# Substitutions in a minibinder against an Arabidopsis RNase H domain

A glutamate on one helix of the target, an RNase H type-1 domain-containing protein from Arabidopsis, met the starting 72-residue minibinder through both a salt bridge and a hydrogen bond to the binder's backbone. All structures and binding effects described here were computed from modeled interfaces, and none was measured.

Target sequence: MPSKAGWVIRDESGQFVSAGQATGNHTSNALESEFQALLIAMQSCWSHGHRKIWFEGDNREVMEILNRRKSRFDIFNWIRDVQAWKQRFQECRFTWINRKQNKPADILAKSHLPQNEQFKFYDYIPIVISSALQLENS

Starting binder sequence: QPLTLDEVMRALGGEGPRVLRMLSEYVSPAVTLPFLNQRVDYKRASPAERRRREDRAVRASFKMADANGRSN

The predicted pose of the binder on its target:
Amino acid sequence: MPSKAGWVIRDESGQFVSAGQATGNHTSNALESEFQALLIAMQSCWSHGHRKIWFEGDNREVMEILNRRKSRFDIFNWIRDVQAWKQRFQECRFTWINRKQNKPADILAKSHLPQNEQFKFYDYIPIVISSALQLENS
Amino acid sequence: QPLTLDEVMRALGGEGPRVLRMLSEYVSPAVTLPFLNQRVDYKRASPAERRRREDRAVRASFKMADANGRSN
């Protein structure tokens, strides 16, 4: 299935830093798509100079697998790739958040990308998530 | 211009040979996404600005969606 990704980067005080969205390669299921979204986000964060980073996701199974609390051999290559990228960061953790807290990333993942663009980076708040970010600060 | 696989492998430092071996044993599409060819302001920033970004801790929330706009 085609797979899309969205992510939002915030500083320690919760202020917006940047965001991105991408179209990934075909995957076999939603679980693989979540791992692909994480890998895309990890590579983008690395390319933009972030070395101390907590990745937050709302899929509990994904986060339990990443934190070694559950094993799935059918996605072993995805897990190895994520762990390899984790080792490149100076600090890297995986933390579960609830779906309401992840609305901005969800909106970006669903947002349209023209077919001639595989990736878009935002160093400003994208208009499509402006309302969702305001709700977080209210 | 797209980065070649060799350029990506060098950017990964010592991980390049291991990633290539993993691809040859298991088909994984995640290593060479086209966005690696994007030019970012970080590479053009001063050494002091780069250090500040590298030292700053951040949080990154992420999510997938399928072609129909659904997510799990």

That glutamate, Glu34, lay beside the binder's only strand (Val58 to Ala65), which paired with target strands on both sides. The binder's third helix rested near target Ser44, His48 and Phe119.

## 1. A11S

The A11S variant was predicted to associate with the target about as readily as the starting design. Neither alanine nor serine at this first-helix position made a lasting target contact, so the added hydroxyl had no evident partner. The substitution was not kept.

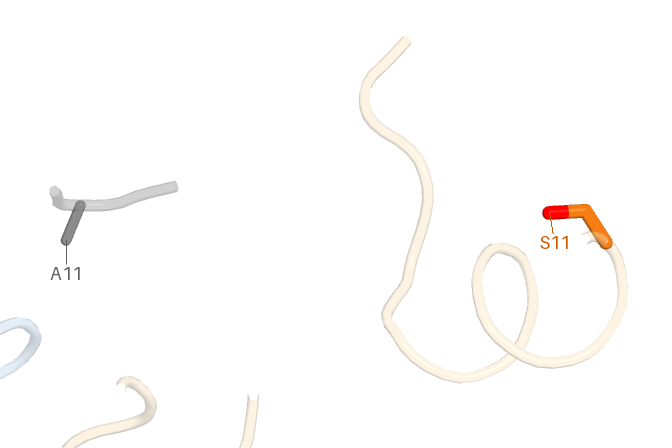
A11S, with the old binder overlaid on the new pose and no target residue near enough to draw; close-ups show old side chains in gray, new ones in orange and target residues in blue. Throughout, dashed lines are the polar contacts of just the one model drawn; only those that persist from model to model count as bonds in the text.

## 2. R59H and K63H

Introduced together, R59H and K63H left predicted binding essentially unaltered. In the binder's strand, Arg59 had formed a salt bridge with target Glu56, and Lys63 with target Glu34 and Asp58. The histidines hydrogen-bonded to Glu56 and Asp58 instead and preserved the backbone pairing. Removing the lysine's charge from beside target Arg99 may have offset the lost salt bridges. Neither substitution was retained.

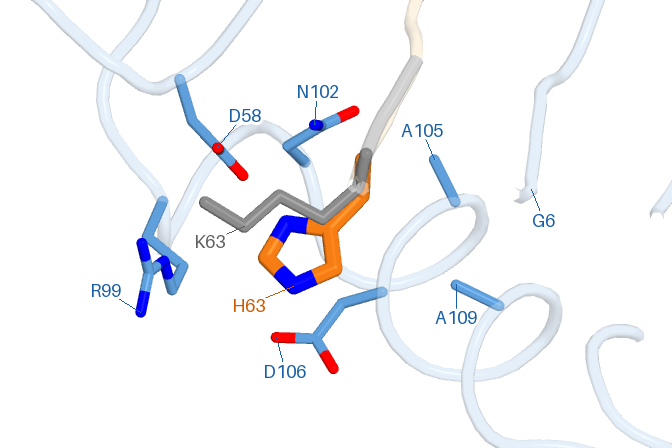
K63H among target Gly6, Asp58, Arg99, Asn102, Ala105, Asp106 and Ala109.

## 3. E54D and S71K

The predicted effect of E54D with S71K was weaker binding, and both were dropped. Glu54, in the binder's fourth helix, had rested against target Arg51, which the shorter aspartate only grazed. Ser71, in the binder's tail, had hydrogen-bonded to target Asp106, whereas lysine lost that bond and brushed the similarly charged target Lys110. Either change could have been responsible.

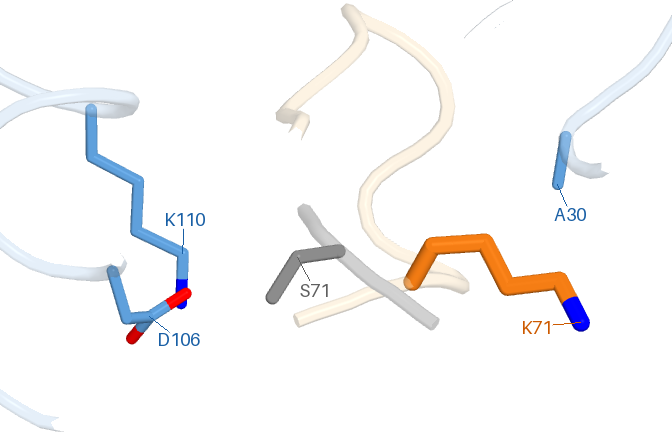
S71K near target Ala30, Asp106 and Lys110.

## 4. F35L and A65V

When F35L and A65V were modeled together, the stability of the complex was largely unaffected. Phe35, in the binder's third helix, had touched target Ile40, Gln43, Ser44 and Phe119, but leucine held no consistent contact. At the end of the binder's strand, valine kept alanine's contacts and added packing against target Lys4. Opposing effects could have canceled, and the pair was not adopted.

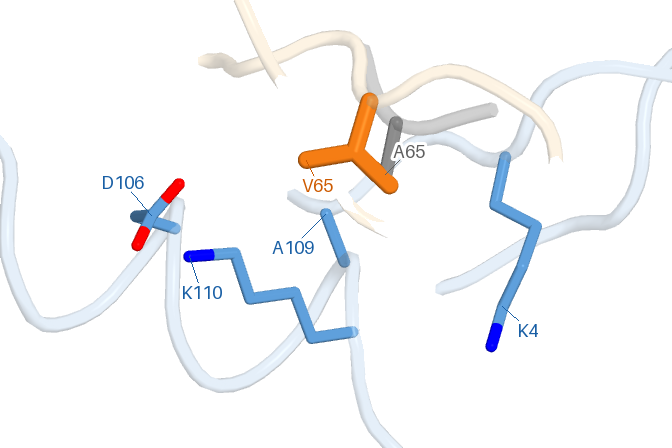
A65V beside target Lys4, Asp106, Ala109 and Lys110.

## 5. R56V

The predicted affinity conferred by R56V roughly equaled that of the best design so far. Arg56, in the loop preceding the binder's strand, had only skimmed target Val17 and Lys52, and valine skimmed Lys52 alone. There was apparently little to lose here, and arginine stayed.

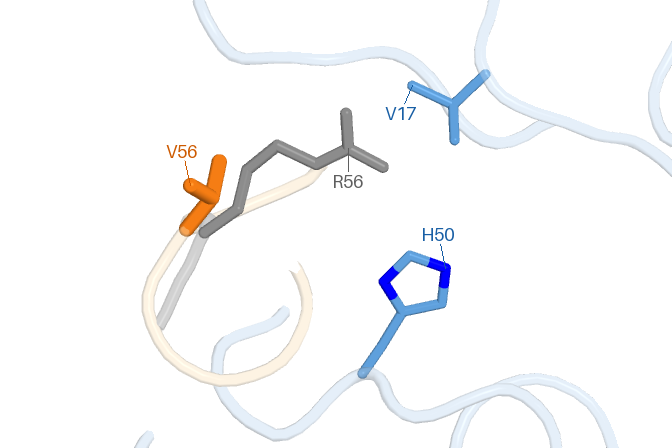
R56V with target Val17 and His50.

## 6. A30I

The A30I variant was expected to bind about as readily as the best design so far. Ala30, in the binder's third helix, had marginal contact with target Asp81, and isoleucine made no stable contact. The extra hydrophobic bulk seemed to find nothing to fill and was not carried forward.

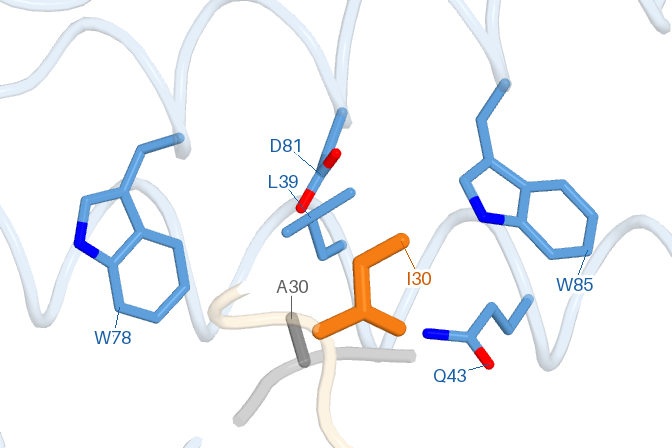
A30I with target Leu39, Gln43, Trp78, Asp81 and Trp85.

## 7. E15H and R18F

Swapped into the best design so far, E15H and R18F did not appreciably alter computed binding. Both positions lay in the binder's second helix and had no persistent target contact before or after, which probably explains the tolerance for losing both charges. Neither was kept.

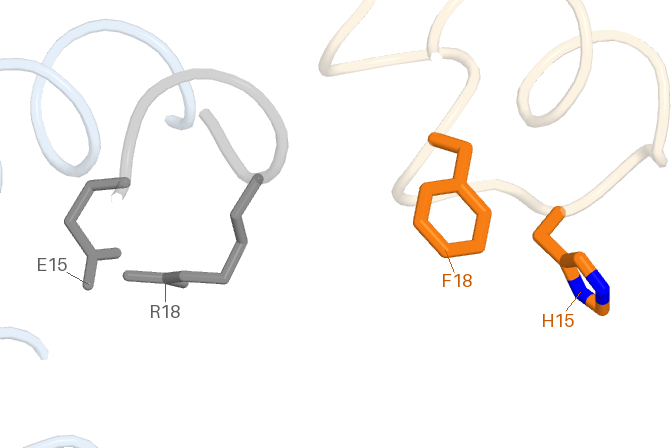
R18F and E15H, with the old binder overlaid on the new pose and no target residue within drawing range.

## 8. A57H

With A57H, binding was predicted to become neither stronger nor weaker. Ala57, just before the binder's strand, had touched target Glu12. Histidine hydrogen-bonded to target Glu12 and Glu91 and leaned against target Lys52. Such polar bonds may only have repaid the cost of displacing water, and the substitution was set aside.

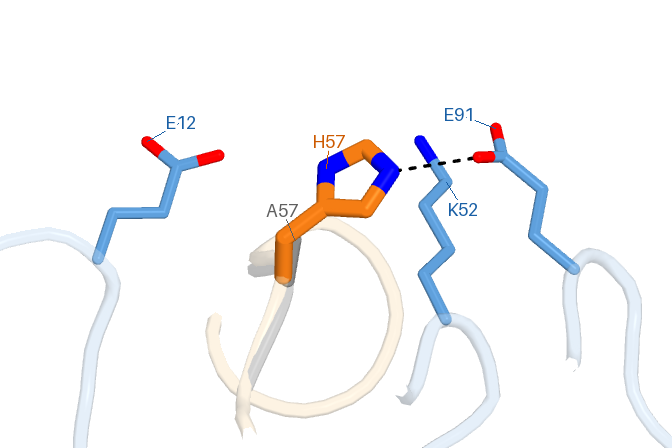
A57H with target Glu12, Lys52 and Glu91.

## 9. V58D

When V58D was modeled, the complex was destabilized. Val58, at the start of the binder's strand, had nestled against target Ile9, His50 and Ile53. Aspartate preserved the backbone pairing and hydrogen-bonded to His50 but lost Ile53. Placing a carboxylate in these largely nonpolar surroundings probably cost more than the new bond returned, so valine remained.

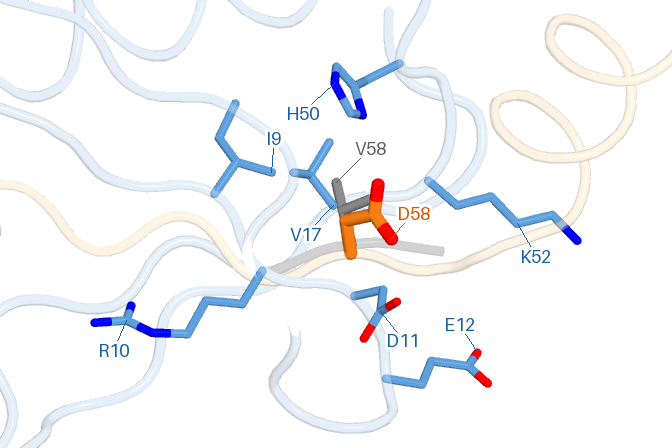
V58D with target Ile9, Arg10, Asp11, Glu12, Val17, His50 and Lys52.

## 10. V31L and G69W

The affinity computed for V31L with G69W trailed that of the best design so far, and the pair was discarded. Val31 in the binder's third helix and Gly69 in its tail had lightly touched target Asp81 and Lys110, respectively. Neither larger replacement held a contact. Hydrogen bonds from the binder's strand to target Asn102 and Glu34 also disappeared, suggesting an indirect disturbance that could not be assigned to either substitution.

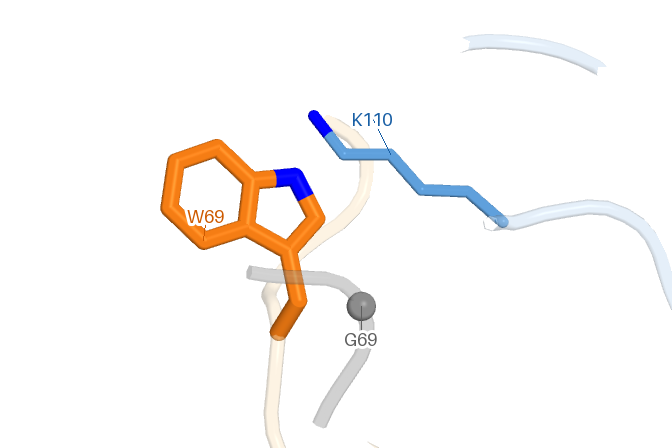
G69W near target Lys110.

## 11. Q38L

The Q38L variant was predicted to associate far more readily than the best design so far, and replaced it. Gln38, in the binder's third helix, had contacted only target Phe119. Leucine reached target Ser44, Ser47, Phe119 and Phe121, plausibly because a nonpolar side chain suited the aromatic patch better than an amide did. Binder Met22 also settled against target Trp46, Trp85 and Arg88, so some of the gain may have come from closer seating of the second helix.

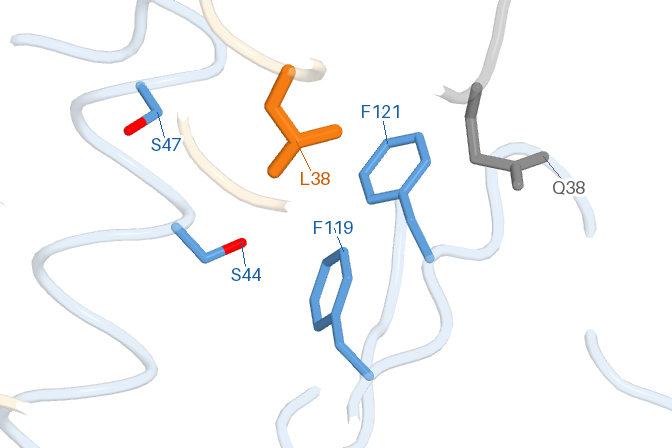
Q38L with target Ser44, Ser47, Phe119 and Phe121, the old binder overlaid on the new pose.

## 12. G14P and A57L

Added to the Q38L design, G14P and A57L boosted predicted binding, and both were carried forward. Binder loop position 14 had no regular target contact as glycine or proline, although proline may have stiffened the loop. Leu57 extended alanine's contact with target Glu12 to Lys52, Ile53 and Trp54. Histidine there had added contacts without benefit, so nonpolar packing may have mattered, but leucine was never tested apart from the proline.

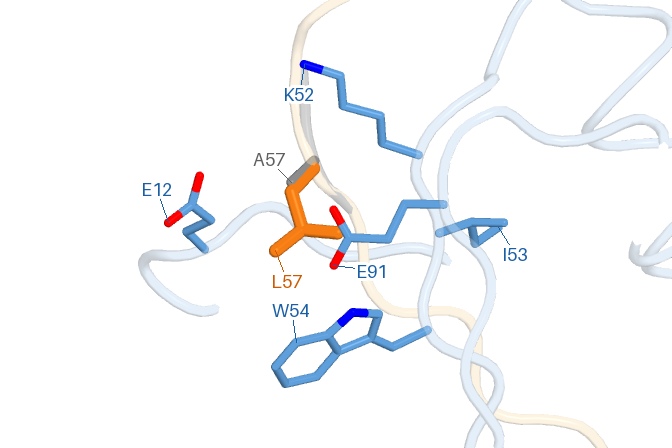
A57L with target Glu12, Lys52, Ile53, Trp54 and Glu91.

## 13. E25R

The expected effect of E25R was weaker binding. Glu25, in the loop after the binder's second helix, had made no sustained target contact. Arginine brought a positive charge close to target Arg80, and the resulting repulsion was a plausible cause. Glutamate was retained.

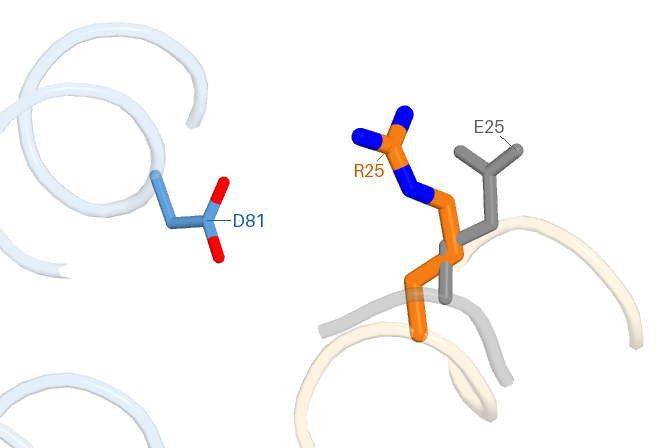
E25R near target Asp81.

## 14. F62E

When F62E was modeled, the complex was severely destabilized, and the variant was rejected. Phe62, midway along the binder's strand, had lodged among target Ala37, Leu38, Phe55, Glu56 and Gly57. The glutamate variant could not be placed reliably on the target, so its contacts were unknown. Exchanging an aromatic ring for a charge in this mostly hydrophobic pocket probably removed a principal anchor.

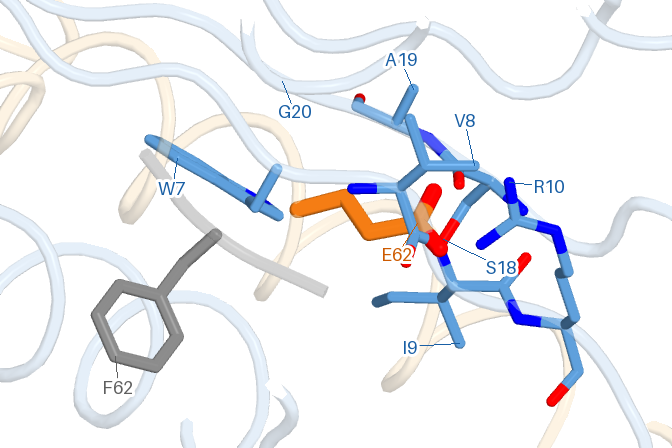
F62E overlaid on the earlier design's pose, with target Trp7, Val8, Ile9, Arg10, Ser18, Ala19 and Gly20.

## 15. F35L

The predicted affinity conferred by F35L exceeded that of the best design so far, and the substitution was adopted. Leucine kept phenylalanine's contacts with target Gln43, Ser44 and Phe119 while giving up Ile40, a change that did not itself explain the gain. In variant 4, alongside A65V, the same leucine had found no stable contact. Binder Leu38, now present one helical turn away, may have seated the helix so that the smaller side chain fitted.

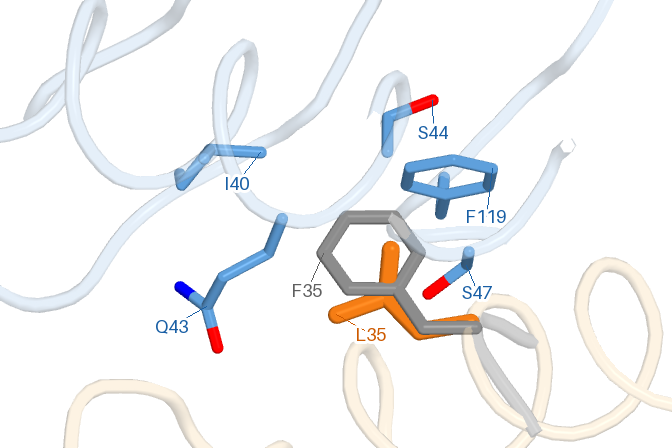
F35L with target Ile40, Gln43, Ser44, Ser47 and Phe119.

## 16. L23R

The L23R variant was predicted to bind less readily than the best design so far and was not kept. Leu23, in the binder's second helix, had lain against target Gln43 and Trp85, both of which arginine scarcely reached. Binder Tyr26 also lost Trp85. The tryptophan's broad nonpolar face appeared better served by leucine than by a flexible, charged side chain.

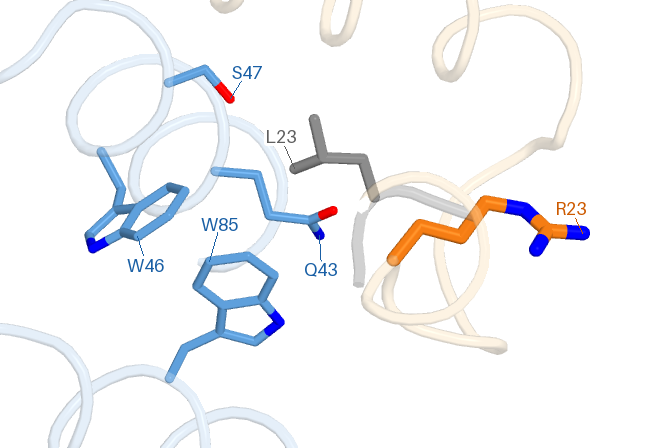
L23R with target Gln43, Trp46, Ser47 and Trp85.

## 17. A65V

Introduced alone into the best design so far, A65V made no clear difference to modeled binding. Valine again added packing against target Lys4 while preserving the backbone pairing and the contacts with target Ala109 and Lys110. Losses elsewhere, including the hydrogen bond from binder Ser61 to target Asn102, may have balanced this addition. Alanine stayed.

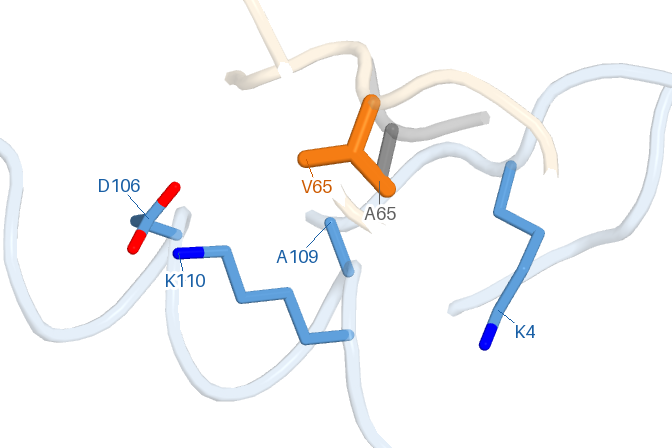
A65V with target Lys4, Asp106, Ala109 and Lys110.

## 18. Y26F

The computed result of Y26F was binding of about the same strength. Tyr26, in the loop after the binder's second helix, had touched target Leu39, Asp81 and Trp85. Phenylalanine lost Trp85 but kept the others, and its backbone hydrogen-bonded to target Asn25. The hydroxyl seemed dispensable, but its removal was not carried forward.

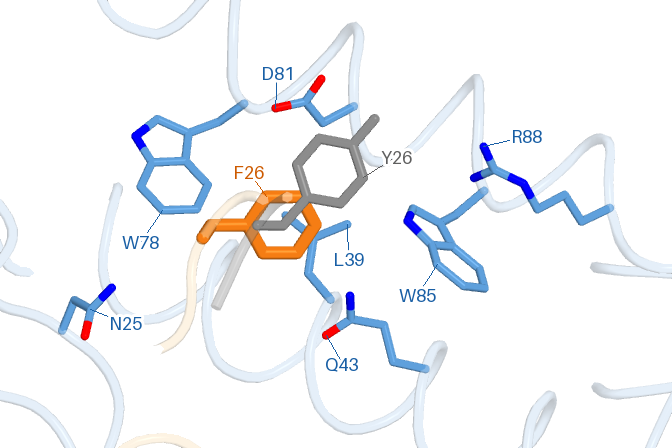
Y26F with target Asn25, Leu39, Gln43, Trp78, Asp81, Trp85 and Arg88.

## The final design and the target's preferences

The best design overall was variant 15, carrying G14P, F35L, Q38L and A57L. It had a confidently modeled interface and was predicted to bind far better than the starting design.

Final binder sequence: QPLTLDEVMRALGPEGPRVLRMLSEYVSPAVTLPLLNLRVDYKRASPAERRRREDRLVRASFKMADANGRSN

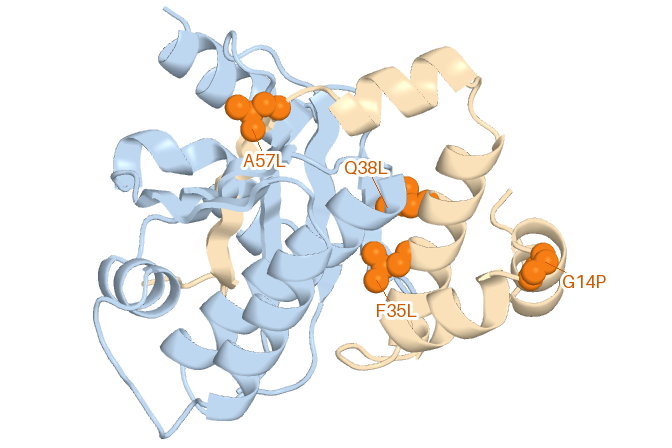
The whole final complex, with the target in pale blue, the binder in pale orange and side chains that differ from the start as orange spheres.

The predictions favored a binder strand paired with the target's sheet and anchored by nonpolar side chains: Val58 against target Ile9 and Ile53, and especially Phe62 against target Leu38 and Phe55. Binder positions 59 and 63, facing acidic target residues, accepted either the original basic residues or a pair of histidines. Leucine at binder position 57 was favored together with proline at 14.

On the helical side, the predictions favored leucine at binder position 38, against target Phe119 and Phe121, and, in designs carrying it, leucine at 35. Binder Met22 and Leu23 supplied nonpolar cover for target Trp85.

The predictions disfavored acidic residues at binder positions 58 and 62, arginine at 23, and a positive charge at 25 near target Arg80. The E54D/S71K and V31L/G69W pairs were also unfavorable, while extra bulk or polar bonds at the margins brought no predicted gain by themselves.